Designing a nanobody against a bacterial DNA methyltransferase

The target is a bacterial DNA methyltransferase, or possibly one domain of it. Its binding site spans helices and loops, mixing hydrophobic side chains with several glutamates.

Target sequence: MQPFTQRVISVIRSIPPGRVMSYGQVAAAAGSPRAARQVVRILHSSSEKHGLPWHRVVNKLGEVAIQEEEGRYTQRVLLEGEGVEFGLGGRIDLEEYAHIPELESEPEPDEVDTDPDDIL

Starting nanobody: QVQLVEYGGGSVQAGGYLRLSCVASGSSFSFANMGWYRQAPGKERELVASIISDGYTVYADSVKGRFTISRDNAKNTVYLQMNSLKPEDTAVYYCAALSLRGGPKTYWGQGTQVTVSS

Modelled complex:
């Protein structure tokens, strides 16, 4: 497993119930602030295998970003069950609900894919 | 190809119990989420209970304390223990599984009838 992937899994696993992180925040905490799209790929490939709380990761607008309608509904219901409130437009107030993970060391740039999709 | 098959539906009197199971075939790994939905006549399908791969669970308010969802990842099976059944629990119960591999996709069973009479 690549070091960045392992760090992403660790960051996501650390998100407590009732808190969320954006894809970009996860990427930054894992050492590559511009790798939000790689975080999406890791969630898709690793959540089932590693038992990740995938539902606690949202986009930077506080929106559930899953495009598949039933998966989007499922993620919302899971978060509501943890006490997360959705406001107007289906947006979570990230200032209230964001988890701020503790970094063990200052991250260094990685050679991972850095896609400029800023909504993640 | 992923297929979900529900078992354990039937008719019971109010206050009774049933245990539903849903077996997933065509996949050798855990889903990101498995759950139970229900649809009563004239109503929209609603979530009853959901469990993600780490064991975290969510329940509809109407079933909290009466229903318990559990999952056996080795068997690709999800269970719903339904206790203290009420006539308003009468519905077709559907198993659903969410896969994230290759992009999010939800798979559905064909449903099993649960009928609770007074």
């Amino acid at each position: 497993m690549q070091p960045f992937t392992q760090r992403v899994i660790s960051v996501i696993r650390s998100i407590p119930p009732g808190r969320v992180m954006s894809y970009g925040q996860v990427a930054a905490a894992a050492g590559s602030p511009r790798a939000a799209r790689q975080v999406v790929r890791i969630l898709h490939s690793s959540s089932e295998k590693h038992g990740l709380p995938w539902h606690r990761v949202v986009n930077k607008l506080g929106e559930v970003a899953i495009q598949e309608e039933e998966g989007r509904y499922t993620q919302r219901v899971l978060l509501e069950g943890e006490g997360v409130e959705f406001g107007l437009g289906g947006r979570i107030d990230l200032e209230e609900y964001a988890h701020i993970p503790e970094l063990e060391s200052e991250p260094e740039p990685d050679e991972v894919d850095t896609d400029p999709d800023d909504i993640l | 190809q992923v297929q979900l098959v529900e078992y354990g539906g039937g008719s019971v009197q109010a206050g009774g119990y049933l245990r539903l199971s849903c077996v997933a075939s065509g996949s050798s790994f855990s889903f990101a989420n498995m759950g139970w939905y229900r649809q009563a006549p004239g109503k929209e399908r609603e979530l009853v209970a959901s469990i993600i791969s780490d064991g975290y669970t969510v329940y509809a308010d109407s079933v909290k304390g009466r229903f318990t969802i559990s999952r056996d990842n080795a068997k690709n099976t999800v269970y719903l223990q339904m206790n203290s059944l009420k006539p308003e629990d009468t519905a077709v119960y559907y198993c659903a599984a969410l896969s994230l591999r290759g992009g999010p996709k939800t798979y559905w069973g064909q449903g099993t009838q649960v009928t609770v009479s007074s």

Every structure and binding outcome here comes from computed models of the complex, not from measurement. Numbering is sequential along each chain rather than by an antibody scheme, and all mutations are in the binder.

Initially, binder A32 (CDR1), L98 and L100 (CDR3) lie against target W54. CDR2 covers target L78, G81 and E82, while the framework meets target Y73, T74 and V77. Each mutant is built on and compared with the baseline, the best design so far.

1. Is S30W/Y56K/L100D/G103S expected to keep, gain or lose binding? Result: It is predicted to lose binding. The pose changes. Binder D100 trades leucine's packing on target H44 and W54 for a salt bridge to target R56, but lies near the like-charged E82. Binder S103 hydrogen-bonds to target E48, while binder W30 and K56 find no steady partner. The new polar contacts may not repay the lost packing.

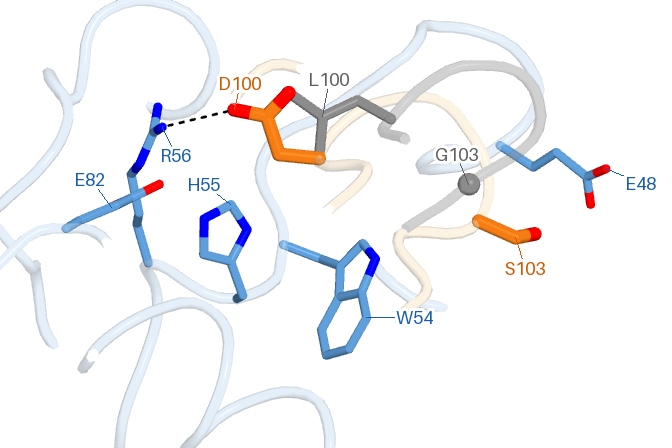
L100D/G103S near target E48, W54, R56 and E82, with the old binder laid onto the new pose (old side chains gray, new orange, target blue). Only one of the repeated predictions is pictured each time, with dashes for its possible hydrogen bonds; only those that persist from model to model count as bonds in the text.

2. True or false: A32I/Y56R and the baseline bind about equally? Result: False; predicted binding is far worse. Baseline A32 packs against target W54 and hydrogen-bonds to it through the backbone, so isoleucine may crowd it. Arginine could in principle pair with target E82, but no reliable pose emerges.

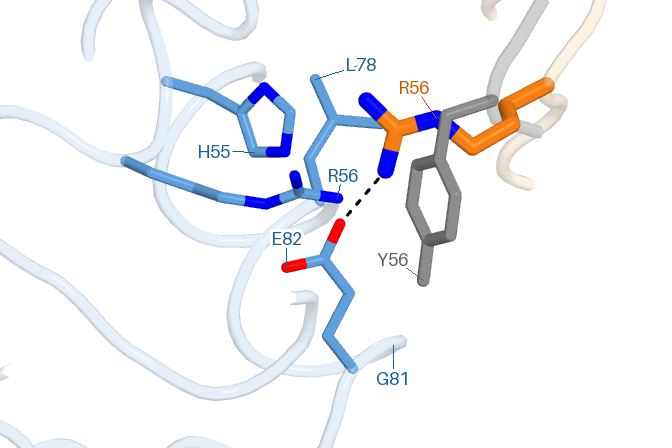
Y56R near target H55, R56 and E82.

3. Is N33H/I52W likely to hurt the interaction? Result: Yes, the predicted damage is large. Baseline N33 and I52 rest on target T74 and L78, respectively. Bulkier rings may not fit there, though the mutant's placement is too uncertain to tell.

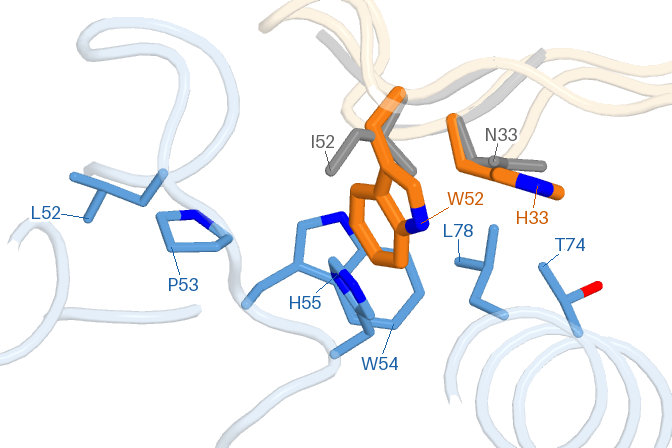
N33H/I52W laid onto the baseline pose, near target W54, T74 and L78.

4. Can S30Y/S53T/P104M out-bind the baseline? Result: No, it is predicted to fall far short. Binder S30 and S53 only graze the target, whereas binder P104 sits against target I66. Losing proline's rigidity may loosen CDR3, but there is no dependable pose to check.

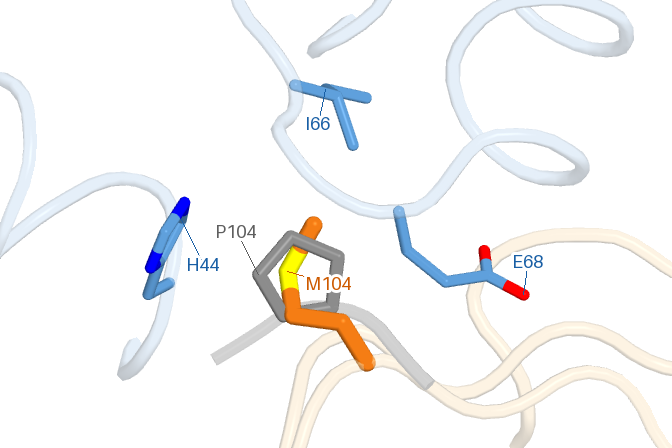
P104M near target H44, I66 and E68.

5. Does binding go down after S30R/N33A/I52T/Y56R? Result: Yes, computed binding drops sharply. The smaller side chains at binder 33 and 52 may give up packing on target T74 and L78, and the tyrosine that met target E82 is gone. The new contacts are unresolved.

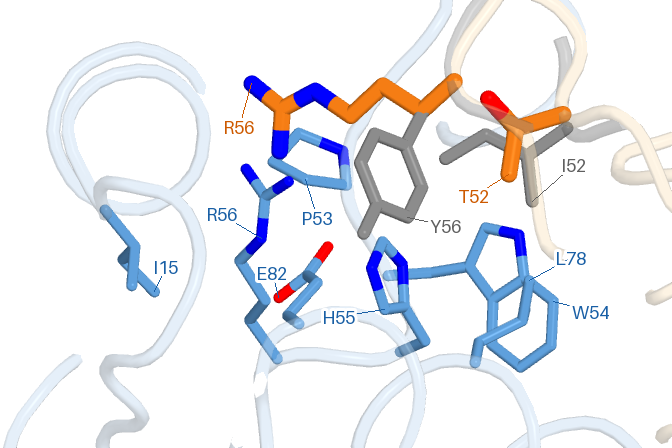
I52T/Y56R laid onto the baseline pose, near target W54, L78 and E82.

6. Could S30R/N33L/S53L/K105R give a tighter hold? Result: No, the modelled hold is much looser. Of the replaced residues, only N33 makes a substantial contact, with target T74. The mutant cannot be placed reliably, so the cause stays open.

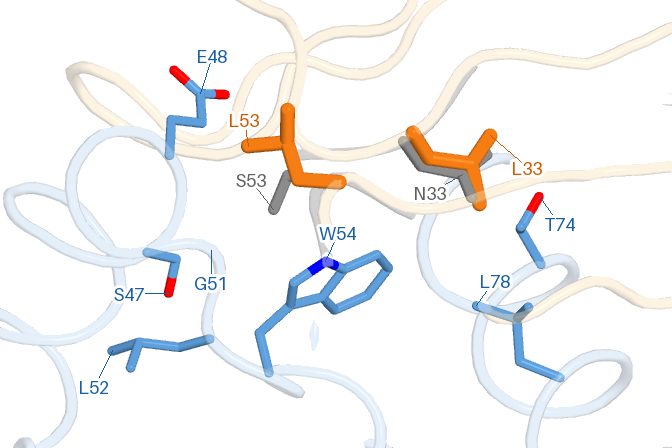
N33L/S53L near target G51, W54 and T74.

7. Should Y56I/V58I/L100F keep, gain or lose binding? Result: It is predicted to gain, and becomes the baseline. Binder F100 retains leucine's packing on target H44 and W54 and its backbone hydrogen bond to E48, and also reaches target S47 and I66. The aromatic ring plausibly fills this pocket better, though no mutation is tested alone. In CDR2, position 56 moves from target E82 to P53, while I58 stays on target L78 and G81. Binder N33 shifts from target T74 to W54, and binder I52 from target L78 to H55.

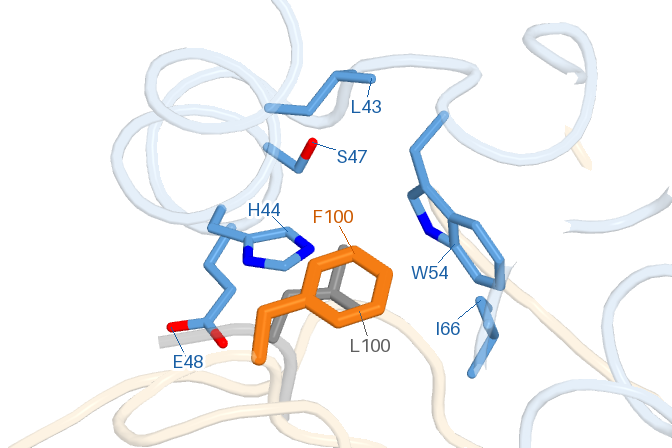
L100F among target H44, S47, W54 and I66.

8. True or false: F29V/S50K binds about as well as the baseline? Result: False; it is expected to bind far worse. Binder F29 and S50 only brush target E48 and L78, respectively. A long, charged lysine may be unwelcome beside that leucine, but no trustworthy pose confirms this.

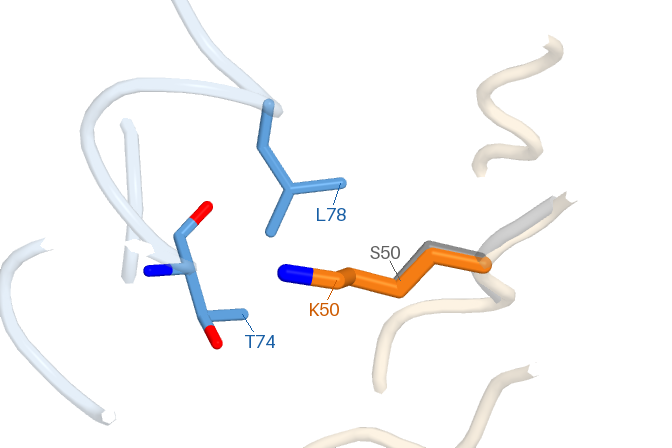
S50K laid onto the baseline pose, near target T74 and L78.

9. Would S30M/N33Y/S99N/P104Q harm the interaction? Result: Yes, severely, according to the prediction. Baseline N33 touches target W54, and baseline P104 lies on target H44 and I66. Tyrosine may crowd the first contact and glutamine loosen the second, although the mutant's pose is uncertain.

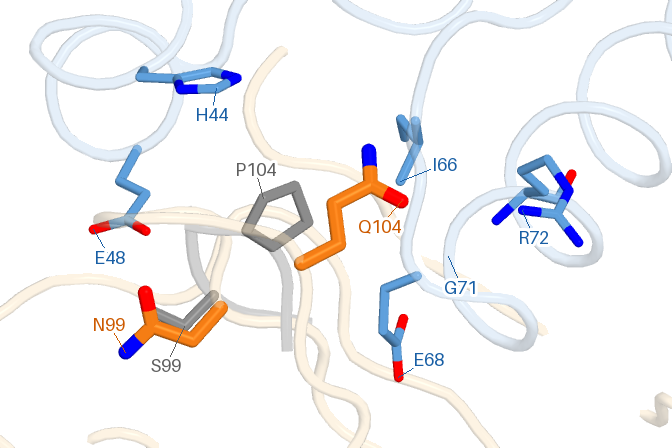
S99N/P104Q laid onto the baseline pose, near target H44, E48 and I66.

10. Can S30K/I52R bind better than the baseline? Result: No, its predicted binding falls far behind. Binder I52 nestles against target G51, W54 and H55, a spot that may not accommodate arginine's length and charge. Despite the site's glutamates, these added positive charges yield no convincing pose.

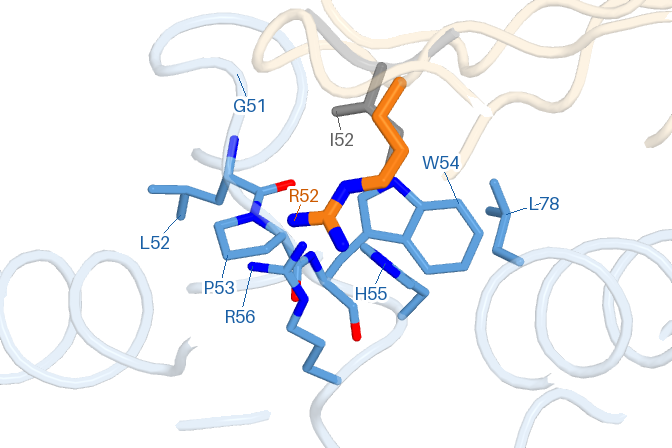
I52R laid onto the baseline pose, near target G51, W54 and H55.

11. Does binding fall with F31Y/N33R/L98G/K105N? Result: Yes, a steep fall is predicted. Binder N33 and L98 both contact target W54. Glycine removes the leucine side chain and arginine adds bulk and charge, so packing there may suffer, though the new contacts cannot be read.

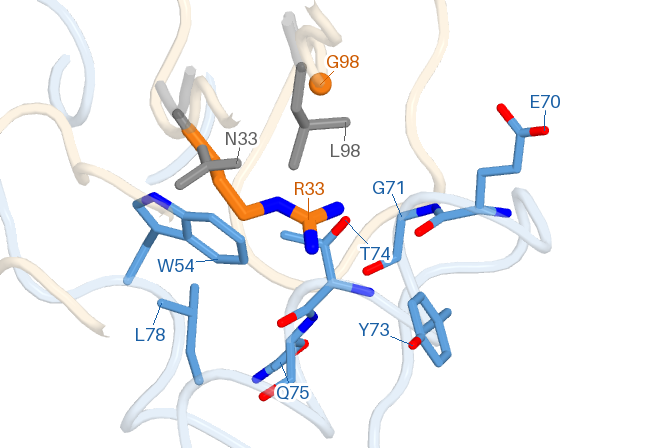
N33R/L98G laid onto the baseline pose, near target W54, G71 and T74.

12. Could S53F/F100T tighten the hold? Result: No, a far looser hold is expected. Threonine is probably too small for the pocket between target H44, W54 and I66, while phenylalanine at binder 53 may crowd target G51. Without a credible pose, both remain inferences.

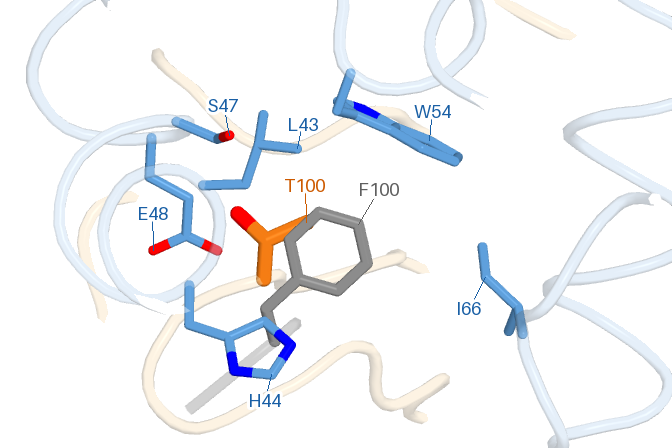
F100T among target H44, S47, W54 and I66.

13. Is F31L/N33R/S53N likely to keep, gain or lose binding? Result: A large loss is predicted. Baseline F31 and S53 make only glancing contacts, so suspicion falls on placing arginine beside target W54 again. The pose is unreliable, however, and that mutation is not isolated.

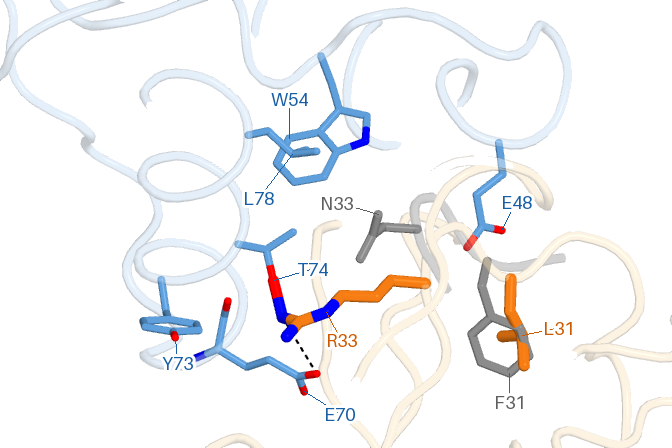
F31L/N33R near target E48, W54 and T74.

14. True or false: S28V/F29T and the baseline bind about equally? Result: False; the mutant is predicted to bind better and becomes the baseline. Neither new CDR1 residue steadily touches the target, and F29's faint contact with target E48 disappears. In the framework, Y37 gains packing on target V77, and R45 gains packing and a backbone hydrogen bond with target Y73. The benefit appears indirect.

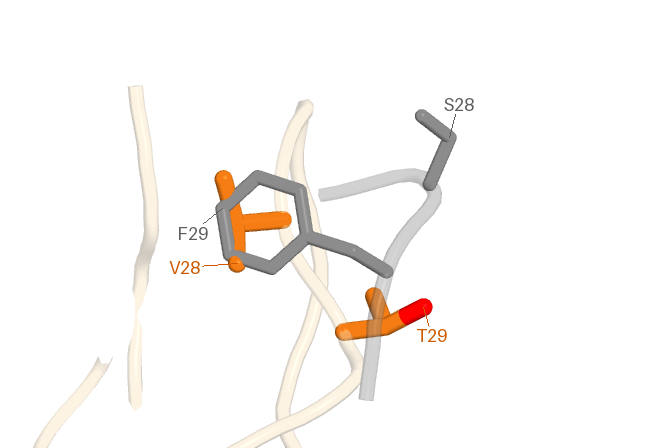
S28V/F29T, with the old binder laid onto the new pose and no target residue close enough to draw.

15. Is S30R/N33T/T57K/R101S likely to hurt the interaction? Result: No, it is predicted to help, and is carried forward. Binder R30 lies along target E48 and K49, where serine hardly reached, and binder T33 keeps the contact with target W54. Binder 57 still has no steady partner, and 101 still skims target E48. Arginine's reach may contribute, but S30R also appears in mutants 5 and 6, so it guarantees nothing.

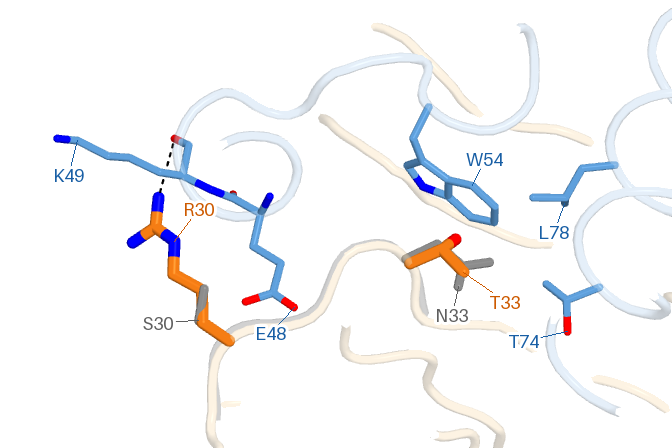
S30R/N33T near target E48, K49 and W54.

16. Can R30S/L98I/T106Q out-bind the baseline? Result: No, it is predicted to fall short. Binder S30 hydrogen-bonds to target E48 but no longer reaches K49. Binder I98 keeps target W54 and adds T74, and binder Q106 exchanges threonine's hydrogen bonds to target E68 and G71 for one to T74. Binder T33 and Y37 gain hydrogen bonds, but A32 loses its backbone bond to target W54 and F100 leaves target I66. The lost contacts may be worth more than their replacements.

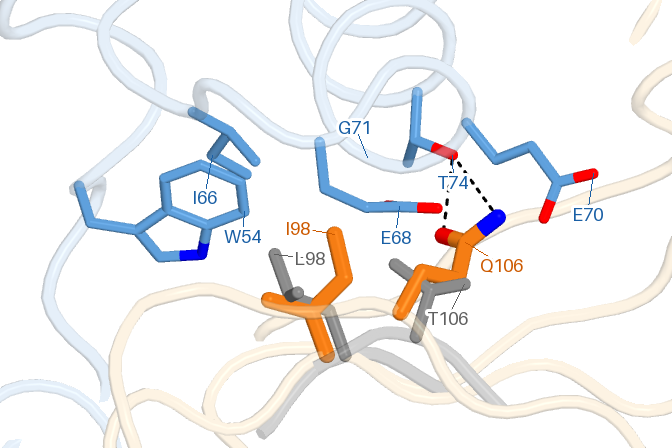
L98I/T106Q near target W54, E68, G71 and T74.

17. Does binding go down after A32V/I58F/F100N? Result: Yes, modelled binding plunges. Small, polar asparagine is unlikely to replace phenylalanine's packing. The larger residues at binder 32 and 58 may also crowd target W54 and L78, though no reliable pose shows this.

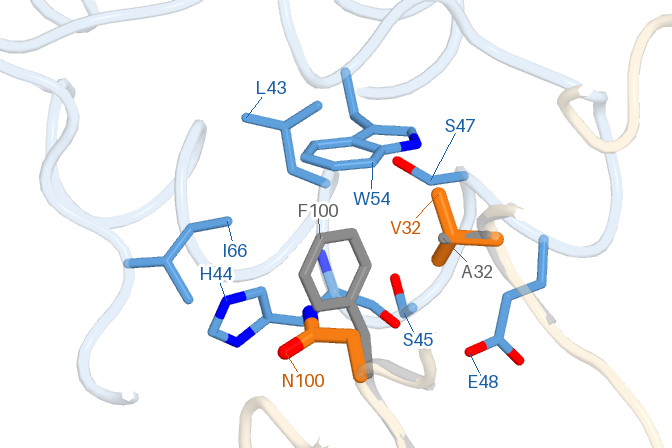
A32V/F100N laid onto the baseline pose, near target H44, W54 and I66.

The best design is mutant 15, predicted to bind far better than the start. It carries S28V/F29T/S30R/N33T/Y56I/T57K/V58I/L100F/R101S.

Final sequence: QVQLVEYGGGSVQAGGYLRLSCVASGSVTRFATMGWYRQAPGKERELVASIISDGIKIYADSVKGRFTISRDNAKNTVYLQMNSLKPEDTAVYYCAALSFSGGPKTYWGQGTQVTVSS

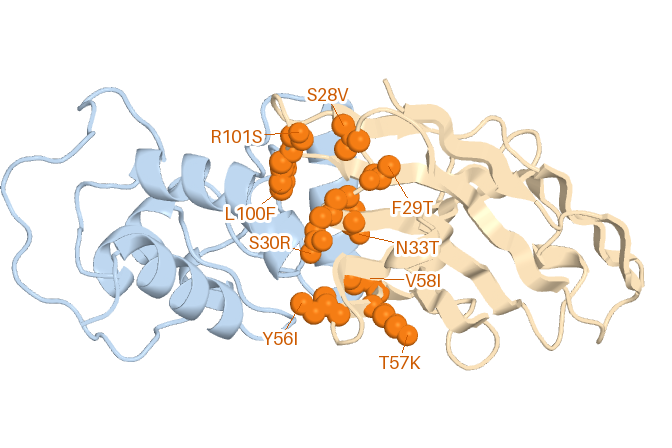
The final complex, with the target pale blue, the binder pale orange and side chains that differ from the start as orange spheres.

The predictions favor a binder that surrounds target W54, with alanine at 32, compact threonine or asparagine at 33, leucine at 98 and a large hydrophobic residue, preferably phenylalanine, at 100. They favor isoleucines at binder 52, 56 and 58 to cover target G51, P53, H55 and L78. Binder P104 adds packing on target H44 and I66, binder T106 hydrogen-bonds to target E68 and G71, and binder R30 reaches target E48 and K49. Framework Y37 and L47 rest on target Y73 and V77.

The predictions disfavor polar residues at binder 100, enlarging 32 or 53, bulky residues at 33, positive charge at 50, 52 or 56, and replacing P104. Because every mutant combines mutations, these preferences are inferred from patterns rather than established one position at a time.